Substitutions in a nanobody against a UPF0280 family protein

Target, a UPF0280 family protein from a candidate division WOR-3 bacterium: MKNALFLPRSYRSYCDNKRFVSFTVKNKESDLFILAKRDLTSQAQWILSELRNVIESYIQMDLEFLTSLRPIPVLENAPEIIKEMAESSAKMNVGPMASVAGAISENVARYLCHFSDEVIVENGGDDFIINKKPVTIALYAGDSPFSMKIGIELMPNPDGISVCTSSGTVGHSLSFGNADAVTIIAKSGSLADAAATAICNMIKSKEDIQNALEFTQKIPEILGIVIIFGEEIGAMGEIIRFKHLAIQ

Starting nanobody, numbered sequentially along the chain: QVQLVESGGGLVQPGGSLRLSCAASGSTIRILSQGWYRQAPGKQRELVAHIDSGGSTDYADSVKGRFTISRDNAKNTVYLQMNSLKPEDTAVYYCNEIYETPPRFDGGPGYIFSSWGQGTQVTVSS

This is the structural model for those sequences.
């Protein structure tokens, strides 16, 4: 709270808090905010530590997995999360670490789903949602007039869905673009995260928004996209249902 | 594609009333939301009121009970009725619309964009 001036609690204030218990877990730079039907802090801490151990061990074996900004090959016998990250990042022509936050949020959520039939895992701007009733995810876009004014309403996804955001102007990101937010909706967390990075890299000015939307059309795994660049919105996908957040 | 033109601003004494209008033109297949924002000098633009496609409204706490947003679908116009105006309401007022364009000829779905008016000045001074 004190030093998190630019880290809003956006979807917490919009979600039905009565049915959710919120908690956080941290392992090094992974700082997860989690909503579930009960307190699963111990379970979440365990799985986060396991996933990070797997990723860190692979990096010790192949440092390029950490440092590459381009696709790299991985061993045939690599752990599943490593293959997911490599595969998704290769599809989007970015380095494997561009998918890490989304991969972690998904794998944590899928583990916790054994203990709670609804789970939301936020890893920074990279969310994985398992829901049986509609939820609204607020869009944070820095100083944009749309920031924290609108959200995306997600209908029930009991099999899980990912919402990952990349920014060229807010926070530390692997993105080199200038958009305030690029939000990707997909079934896969690693793909959504890699795509958010790749597409955010494409957008240097508001004139690039339509080209980015056209590029996204060619990737069927991307179910929806929202781009916020200053005062401009570009979006696409039948899953996109905008909803105004409660005005303060 | 959607062009918005605001009108109805002006100078008014505290306690007075103004009605802002936002006329929309252009091709759309679905209006997703319409709203009024305001921006005072040196401040960020803030959402004052919105109306969704189903007619549900919401207001900033600072204007509840004094301002009313409404829509005339026949005229493609959104209104902001501002009563009991205070000096703190002094700002440039902008209308905003989020909309979906018609389906594309290549069979793809329409895109979603936003549009802003150029703004209308409201000044409340004694």
């Amino acid at each position: 709270m004190k030093n998190a001036l630019f880290l809003p609690r956006s979807y917490r204030s919009y979600c039905d808090n009565k049915r959710f218990v919120s908690f956080t877990v941290k392992n090094k730079e992974s700082d997860l905010f989690i909503l579930a039907k009960r307190d699963l802090t111990s379970q979440a801490q365990w799985i986060l530590s396991e996933l990070r151990n797997v990723i860190e061990s692979y990096i010790q074996m192949d440092l390029e997995f950490l440092t590459s900004l381009r696709p790299i090959p991985v061993l045939e016998n690599a752990p599943e999360i490593i293959k997911e990250m490599a595969e998704s990042s290769a599809k989007m022509n970015v380095g494997p670490m561009a998918s890490v936050a989304g991969a972690i949020s998904e794998n944590v959520a899928r583990y916790l789903c054994h203990f709670s039939d609804e789970v939301i895992v936020e890893n920074g701007g990279d969310d994985f949602i398992i829901n049986k009733k509609p939820v609204t995810i607020a869009l944070y876009a820095g100083d944009s007039p749309f920031s924290m004014k609108i959200g995306i309403e997600l209908m029930p996804n009991p099999d899980g869905i990912s919402v990952c955001t990349s920014s060229g102007t807010v926070g530390h990101s692997l993105s080199f673009g200038n958009a305030d937010a690029v939000t990707i909706i997909a079934k896969s967390g690693s793909l959504a995260d890699a795509a958010a990075t790749a597409i955010c890299n494409m957008i240097k000015s508001k004139e690039d928004i339509q080209n980015a939307l056209e590029f996204t059309q060619k990737i069927p795994e991307i179910l929806g996209i929202v781009i916020i660049f200053g005062e401009e919105i570009g979006a696409m996908g039948e899953i996109i249902r905008f909803k105004h957040l409660a005005i303060q | 594609q959607v062009q918005l033109v605001e009108s109805g601003g002006g100078l008014v004494q505290p306690g007075g009333s103004l009605r802002l209008s936002c006329a929309a033109s252009g091709s759309t297949i679905r209006i997703l939301s319409q709203g009024w924002y305001r921006q005072a000098p040196g401040k960020q633009r803030e959402l004052v009121a919105h109306i969704d496609s189903g007619g549900s409204t919401d207001y900033a706490d600072s204007v509840k009970g004094r301002f009313t947003i409404s829509r005339d679908n026949a005229k493609n116009t959104v209104y902001l009725q501002m009563n009991s105006l205070k000096p703190e309401d002094t700002a440039v007022y902008y209308c905003n619309e989020i909309y979906e364009t018609p389906p594309r000829f290549d069979g793809g779905p329409g895109y979603i964009f936003s549009s802003w008016g150029q703004g209308t000045q409201v000044t409340v001074s004694s």

All structures and binding effects here are model predictions, not experimental findings.

1. The baseline, or best design so far, is initially the starting nanobody. Its Asp58 (CDR2) touches target Ile247, while in CDR3 Arg104 and Tyr111 hydrogen-bond to target Gln217 and Phe113 rests on target Leu213 and Gly234. What does Asp58Glu + Arg104Phe + Tyr111Arg + Phe113Pro do? Prediction: Binding is weaker, and the baseline stays. The mutant docks differently, with Arg111 at target Gly168, Val170 and Asn201, and Pro113 lacking a stable partner. Losing several original contacts together probably undermines the pose.

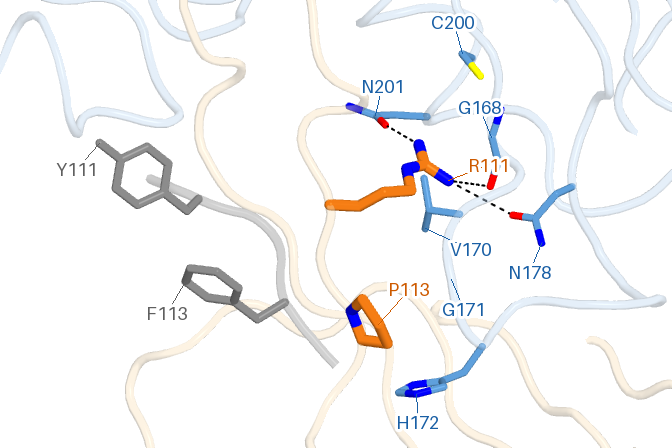
Tyr111Arg + Phe113Pro near target Gly168, Val170 and Asn201, with the baseline overlaid on the mutant's pose; old side chains are gray, new ones orange and target residues blue. Only one of the repeated predictions is pictured each time, with dashes for its possible hydrogen bonds; the text counts only contacts that most of the models share.

2. In CDR3, Asn96 lies against target Phe146, and Phe113 against target Leu213 and Gly234. How does Asn96Arg + Phe113Glu fare? Prediction: The mutant is far less likely to bind, by the model, and is dropped. No reliable pose emerges. Both substitutions bring charge to nonpolar surfaces, so either could be responsible.

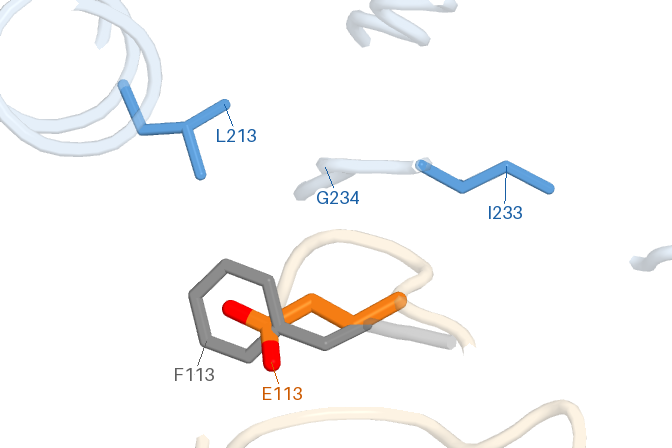
Phe113Glu, overlaid on the baseline pose, with target Leu213, Ile233 and Gly234.

3. Phe113 spans target Leu213, on a helix, and Gly234, on a strand. What is the effect of Phe113Leu alone? Prediction: The modelled interaction gets weaker, so phenylalanine stays. Leucine only grazes target Ile233 and Gly234, and neighboring binder Ser114 loses its contacts with target Phe146 and Glu231. Hydrophobicity alone seems insufficient without the ring's reach and flat shape.

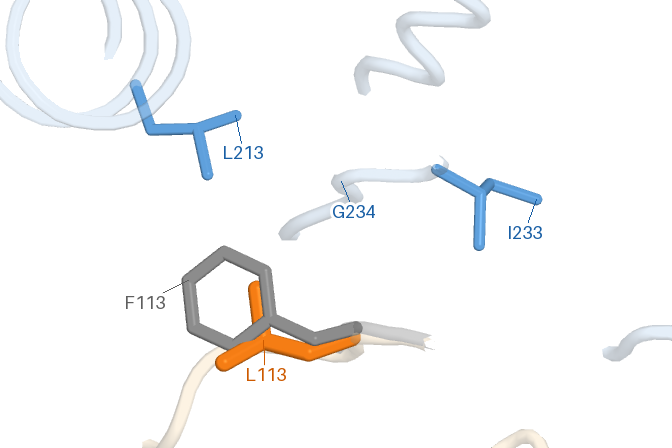
Phe113Leu with target Leu213, Ile233 and Gly234.

4. CDR3's Ile98 sits against target Ile150, Ile233 and Phe242, and Phe113 still covers target Leu213. What follows from Ile98Val + Phe113Val? Prediction: This mutant underperforms badly in silico and is discarded. The model cannot place it with confidence. Shrinking both side chains may leave the hydrophobic contacts underfilled, though their shares cannot be separated.

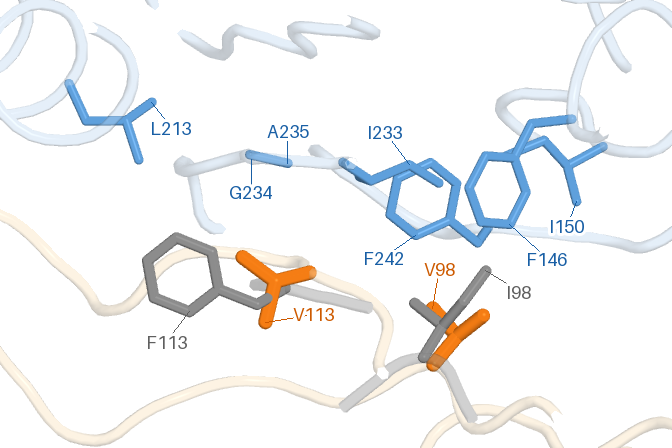
Ile98Val + Phe113Val, overlaid on the baseline pose, with target Ile150, Leu213, Ile233 and Phe242.

5. In CDR1, Leu32 only brushes target Phe242, and Ser33 only brushes target His244. How does Leu32Tyr + Ser33Ile compare with the baseline? Prediction: Binding is stronger, and this becomes the baseline. Tyr32 lies against target Phe242, while Ile33 meets target Ile150, Phe242, Lys243 and His244. CDR2 also gains contacts with that histidine. The larger pair probably covers nonpolar surface that was underused.

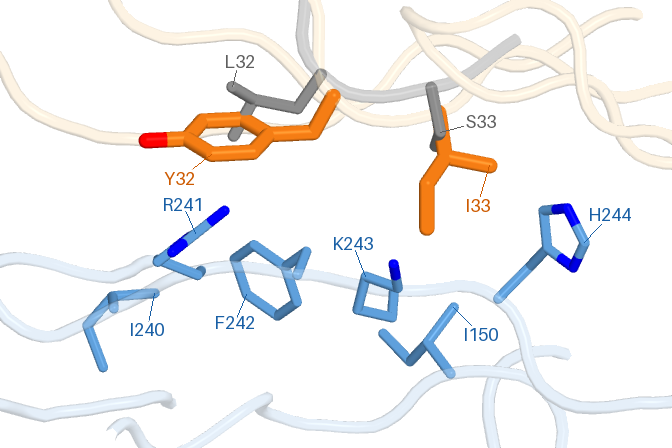
Leu32Tyr + Ser33Ile with target Ile150, Phe242, Lys243 and His244.

6. Binder Asp58 touches target Ala246 and Ile247 and hydrogen-bonds to the latter's backbone. What does Asp58Asn change? Prediction: The substitution is computed to be favorable and is carried forward. Asn58 hydrogen-bonds to target His244 and the backbone of Leu245, while still touching Ile247. An amide can donate as well as accept hydrogen bonds, which likely suits this stretch better than a carboxylate.

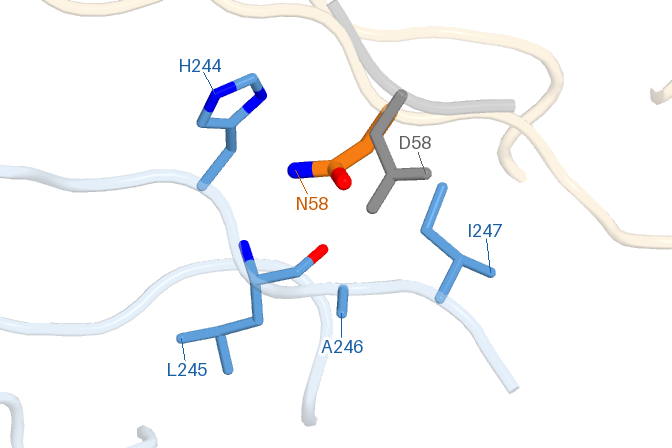
Asp58Asn with target His244, Leu245, Ala246 and Ile247.

7. CDR3's Ser114 hydrogen-bonds to the backbone of target Ile233. What happens with Ser114Val? Prediction: Binding is essentially unchanged, so the baseline keeps serine. Valine nestles against target Phe146, Glu232 and Ile233, but the hydrogen bond disappears, as does binder Asn96's contact with target Phe146. The gains and losses appear to cancel.

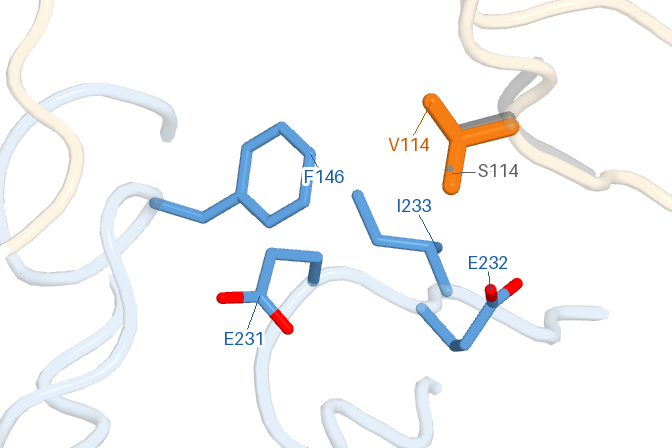
Ser114Val with target Phe146, Glu232 and Ile233.

8. Asp52, in CDR2, rests against target His244. What is the result of Asp52Leu? Prediction: The mutant is much less likely to bind, by the model, and aspartate stays. With no credible pose, the cause is uncertain. A bulkier side chain that cannot form hydrogen bonds may fit poorly beside the histidine or disturb CDR2's shape.

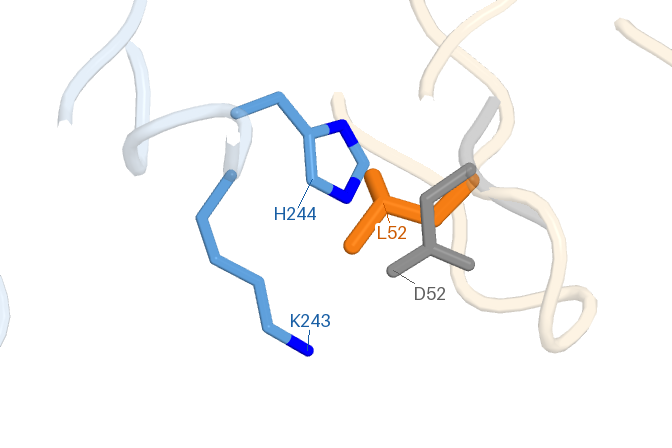
Asp52Leu, overlaid on the baseline pose, with target Lys243 and His244.

9. CDR1's Ile31 and Gln34 have no lasting target contacts. Binder Tyr111 touches target Gln210, Leu213 and Met236 and hydrogen-bonds to Gln217; binder Ser114 bonds to the target's Ile233 backbone. How does Ile31Val + Gln34Glu + Tyr111Gln + Ser114Val perform? Prediction: It outperforms the baseline in silico and replaces it. Gln111 hydrogen-bonds to target Gln210 while retaining Leu213 and Met236, Val114 sits as in mutant 7, and binder Asp52 gains a hydrogen bond to target His244. Val31 and Glu34 make no stable contact. Since Val114 alone was neutral, the gain probably involves the other substitutions, but none is isolated.

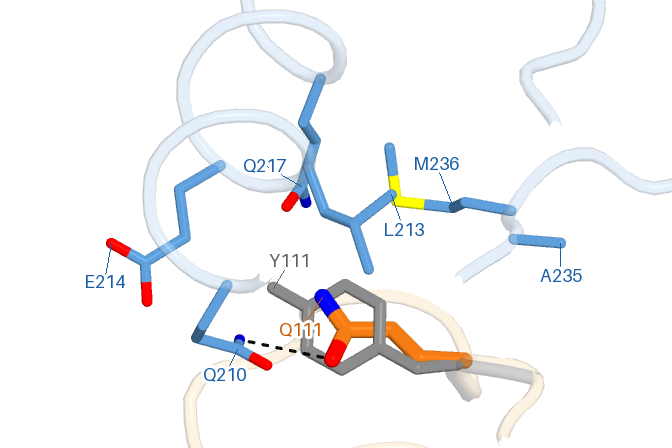
Tyr111Gln with target Gln210, Leu213, Gln217 and Met236.

10. Gly54, in CDR2, has no regular partner on the target. What does Gly54Asp do? Prediction: The modelled interaction gets weaker, and the baseline stands. Asp54 forms a salt bridge with target Lys243, but binder Asn58 loses its hydrogen bond to target His244, and framework Leu47 leaves target Ile247. In this setting, the salt bridge apparently does not repay the rearrangement.

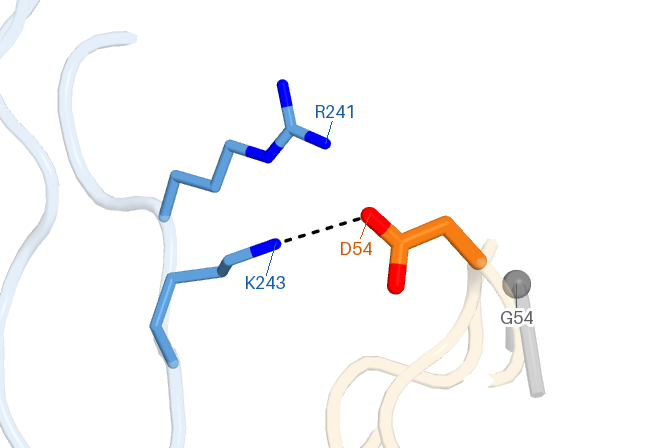
Gly54Asp with target Arg241 and Lys243.

11. Binder Gln111 hydrogen-bonds to target Gln210 and touches Leu213 and Met236; binder Val114 contacts target Phe146, Glu232 and Ile233. What comes of Gln111Glu + Val114Ala? Prediction: The pair is computed to be unfavorable and is not kept. Glu111 retains the hydrogen bond but loses target Met236, Ala114 loses target Glu232, and binder Phe113 slips off target Leu213. Thinner packing along CDR3 is a plausible cause.

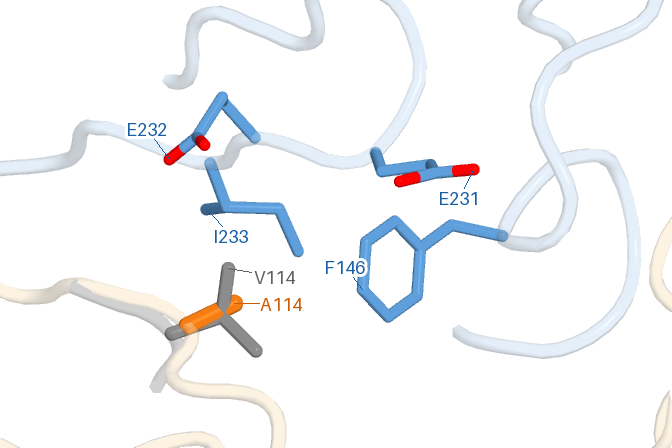
Val114Ala with target Phe146, Glu232 and Ile233.

12. In CDR2, Ile51 skims target His244, and Ser56 forms a backbone hydrogen bond with it. In CDR3, Gly110 skims target Met236, and Phe113 contacts target Leu213. How does Ile51Arg + Ser56Asp + Gly110Leu + Phe113Leu fare? Prediction: Binding is far weaker, so the baseline remains. The first three positions keep much the same contacts, but Leu113 loses target Leu213, and binder Asp52 loses its hydrogen bond to target His244. Phe113Leu probably contributes, as in mutant 3, though the contacts do not fully explain so large a drop.

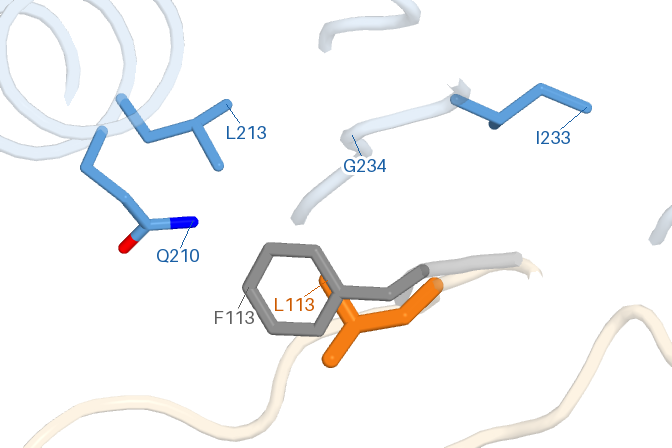
Phe113Leu with target Gln210, Leu213, Ile233 and Gly234.

13. Within CDR3, Ile98 contacts target Ile150, Ile233 and Phe242, and Phe113 contacts target Leu213. Arg104 and Gly110 only graze target Gln217 and Met236, respectively. What does Ile98Gly + Arg104Ser + Gly110Tyr + Phe113Leu do? Prediction: The mutant underperforms by a wide margin in silico and is set aside. It finds no dependable pose. Removing Ile98's side chain along with Phe113's ring is a likely cause, though the other substitutions may matter.

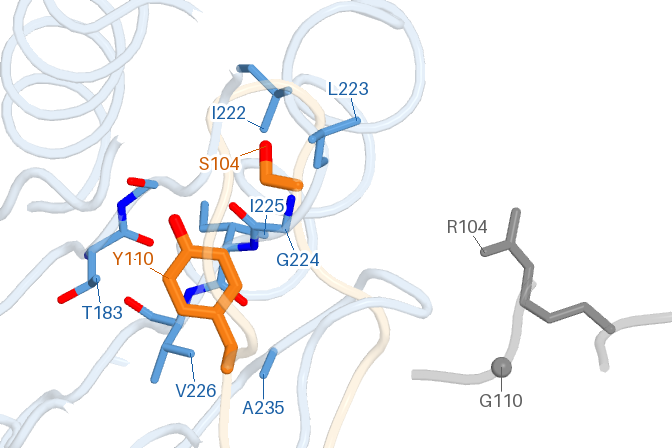
Arg104Ser + Gly110Tyr, overlaid on the baseline pose, with target Ile222, Leu223, Ile225 and Ala235.

14. Neither Gly54 in CDR2 nor Asp106 in CDR3 touches the target consistently. What is the effect of Gly54Asp + Asp106Pro? Prediction: The modelled interaction gets stronger, and both substitutions join the baseline. Asp54 again pairs with target Lys243, and binder Asn58 again loses its hydrogen bond to target His244. Only Asp106Pro distinguishes this from mutant 10, so it makes the difference when Asp54 is present. Pro106 has no stable target contact; it may stiffen CDR3 or help by removing a negative charge.

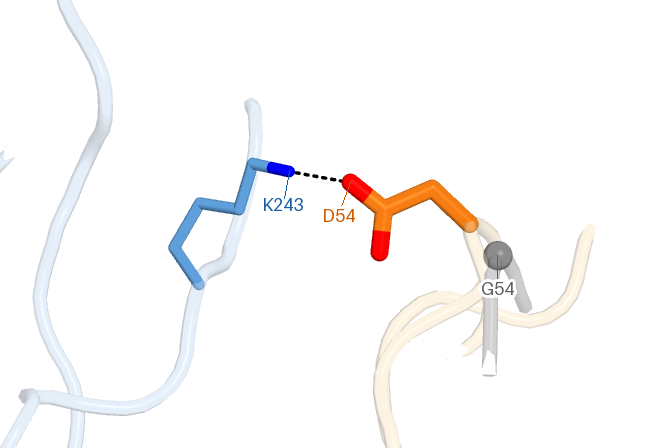
Gly54Asp with target Lys243.

15. Binder Asp54 forms a salt bridge with target Lys243, and binder Asn96 lightly touches target Phe146. What happens with Asp54Tyr + Asn96Ser? Prediction: Binding is about the same, and the baseline is retained. Neither new residue holds a target contact, but binder Asn58 regains its hydrogen bond to target His244, and binder Leu47 returns to target Ile247. These recoveries may offset the lost salt bridge.

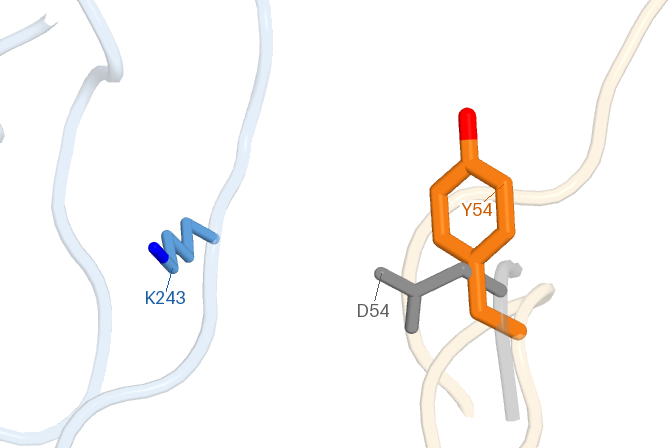
Asp54Tyr with target Lys243.

The best design overall is mutant 14, which carries Ile31Val + Leu32Tyr + Ser33Ile + Gln34Glu + Gly54Asp + Asp58Asn + Asp106Pro + Tyr111Gln + Ser114Val. Its predicted binding is far stronger than the starting nanobody's, and its interface is modelled with confidence.

Final nanobody: QVQLVESGGGLVQPGGSLRLSCAASGSTIRVYIEGWYRQAPGKQRELVAHIDSDGSTNYADSVKGRFTISRDNAKNTVYLQMNSLKPEDTAVYYCNEIYETPPRFPGGPGQIFVSWGQGTQVTVSS

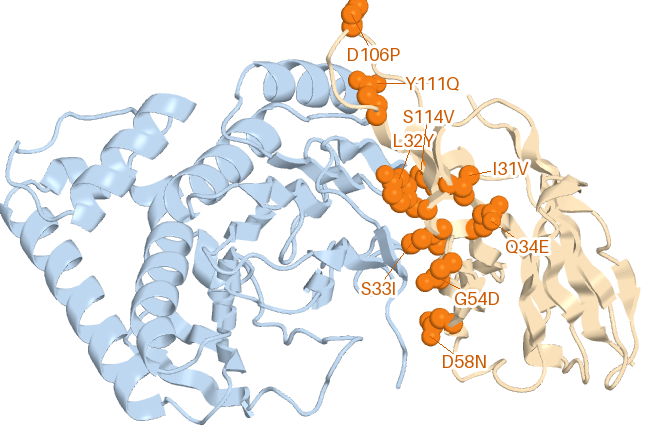
The final complex, with the target pale blue, the binder pale orange and side chains that differ from the start as orange spheres.

Against this target, the predictions favor substantial nonpolar side chains over Phe146, Ile150, Ile233 and Phe242. The binder supplies Tyr32, Ile33 and Ile98 around target Phe242, with Val114 and framework Tyr37 and Trp116 at target Phe146. Binder Ile112, never varied, also touches target Phe242 and pairs backbone to backbone with Ala235. Position 113 favors phenylalanine against target Leu213, while 114 accepts serine or valine.

Elsewhere, the predictions favor compact polar residues: binder Asp52 and Asn58 along target His244 to Ile247, and Gln111 at target Gln210. Binder Pro106 is favored alongside Asp54, whose salt bridge to target Lys243 appears dispensable. The substitutions to avoid are leucine at 52 and replacements of Phe113. Shrinking Ile98, putting arginine at 96, or combining Glu111 with Ala114 also looks risky, although none of those substitutions is tested alone.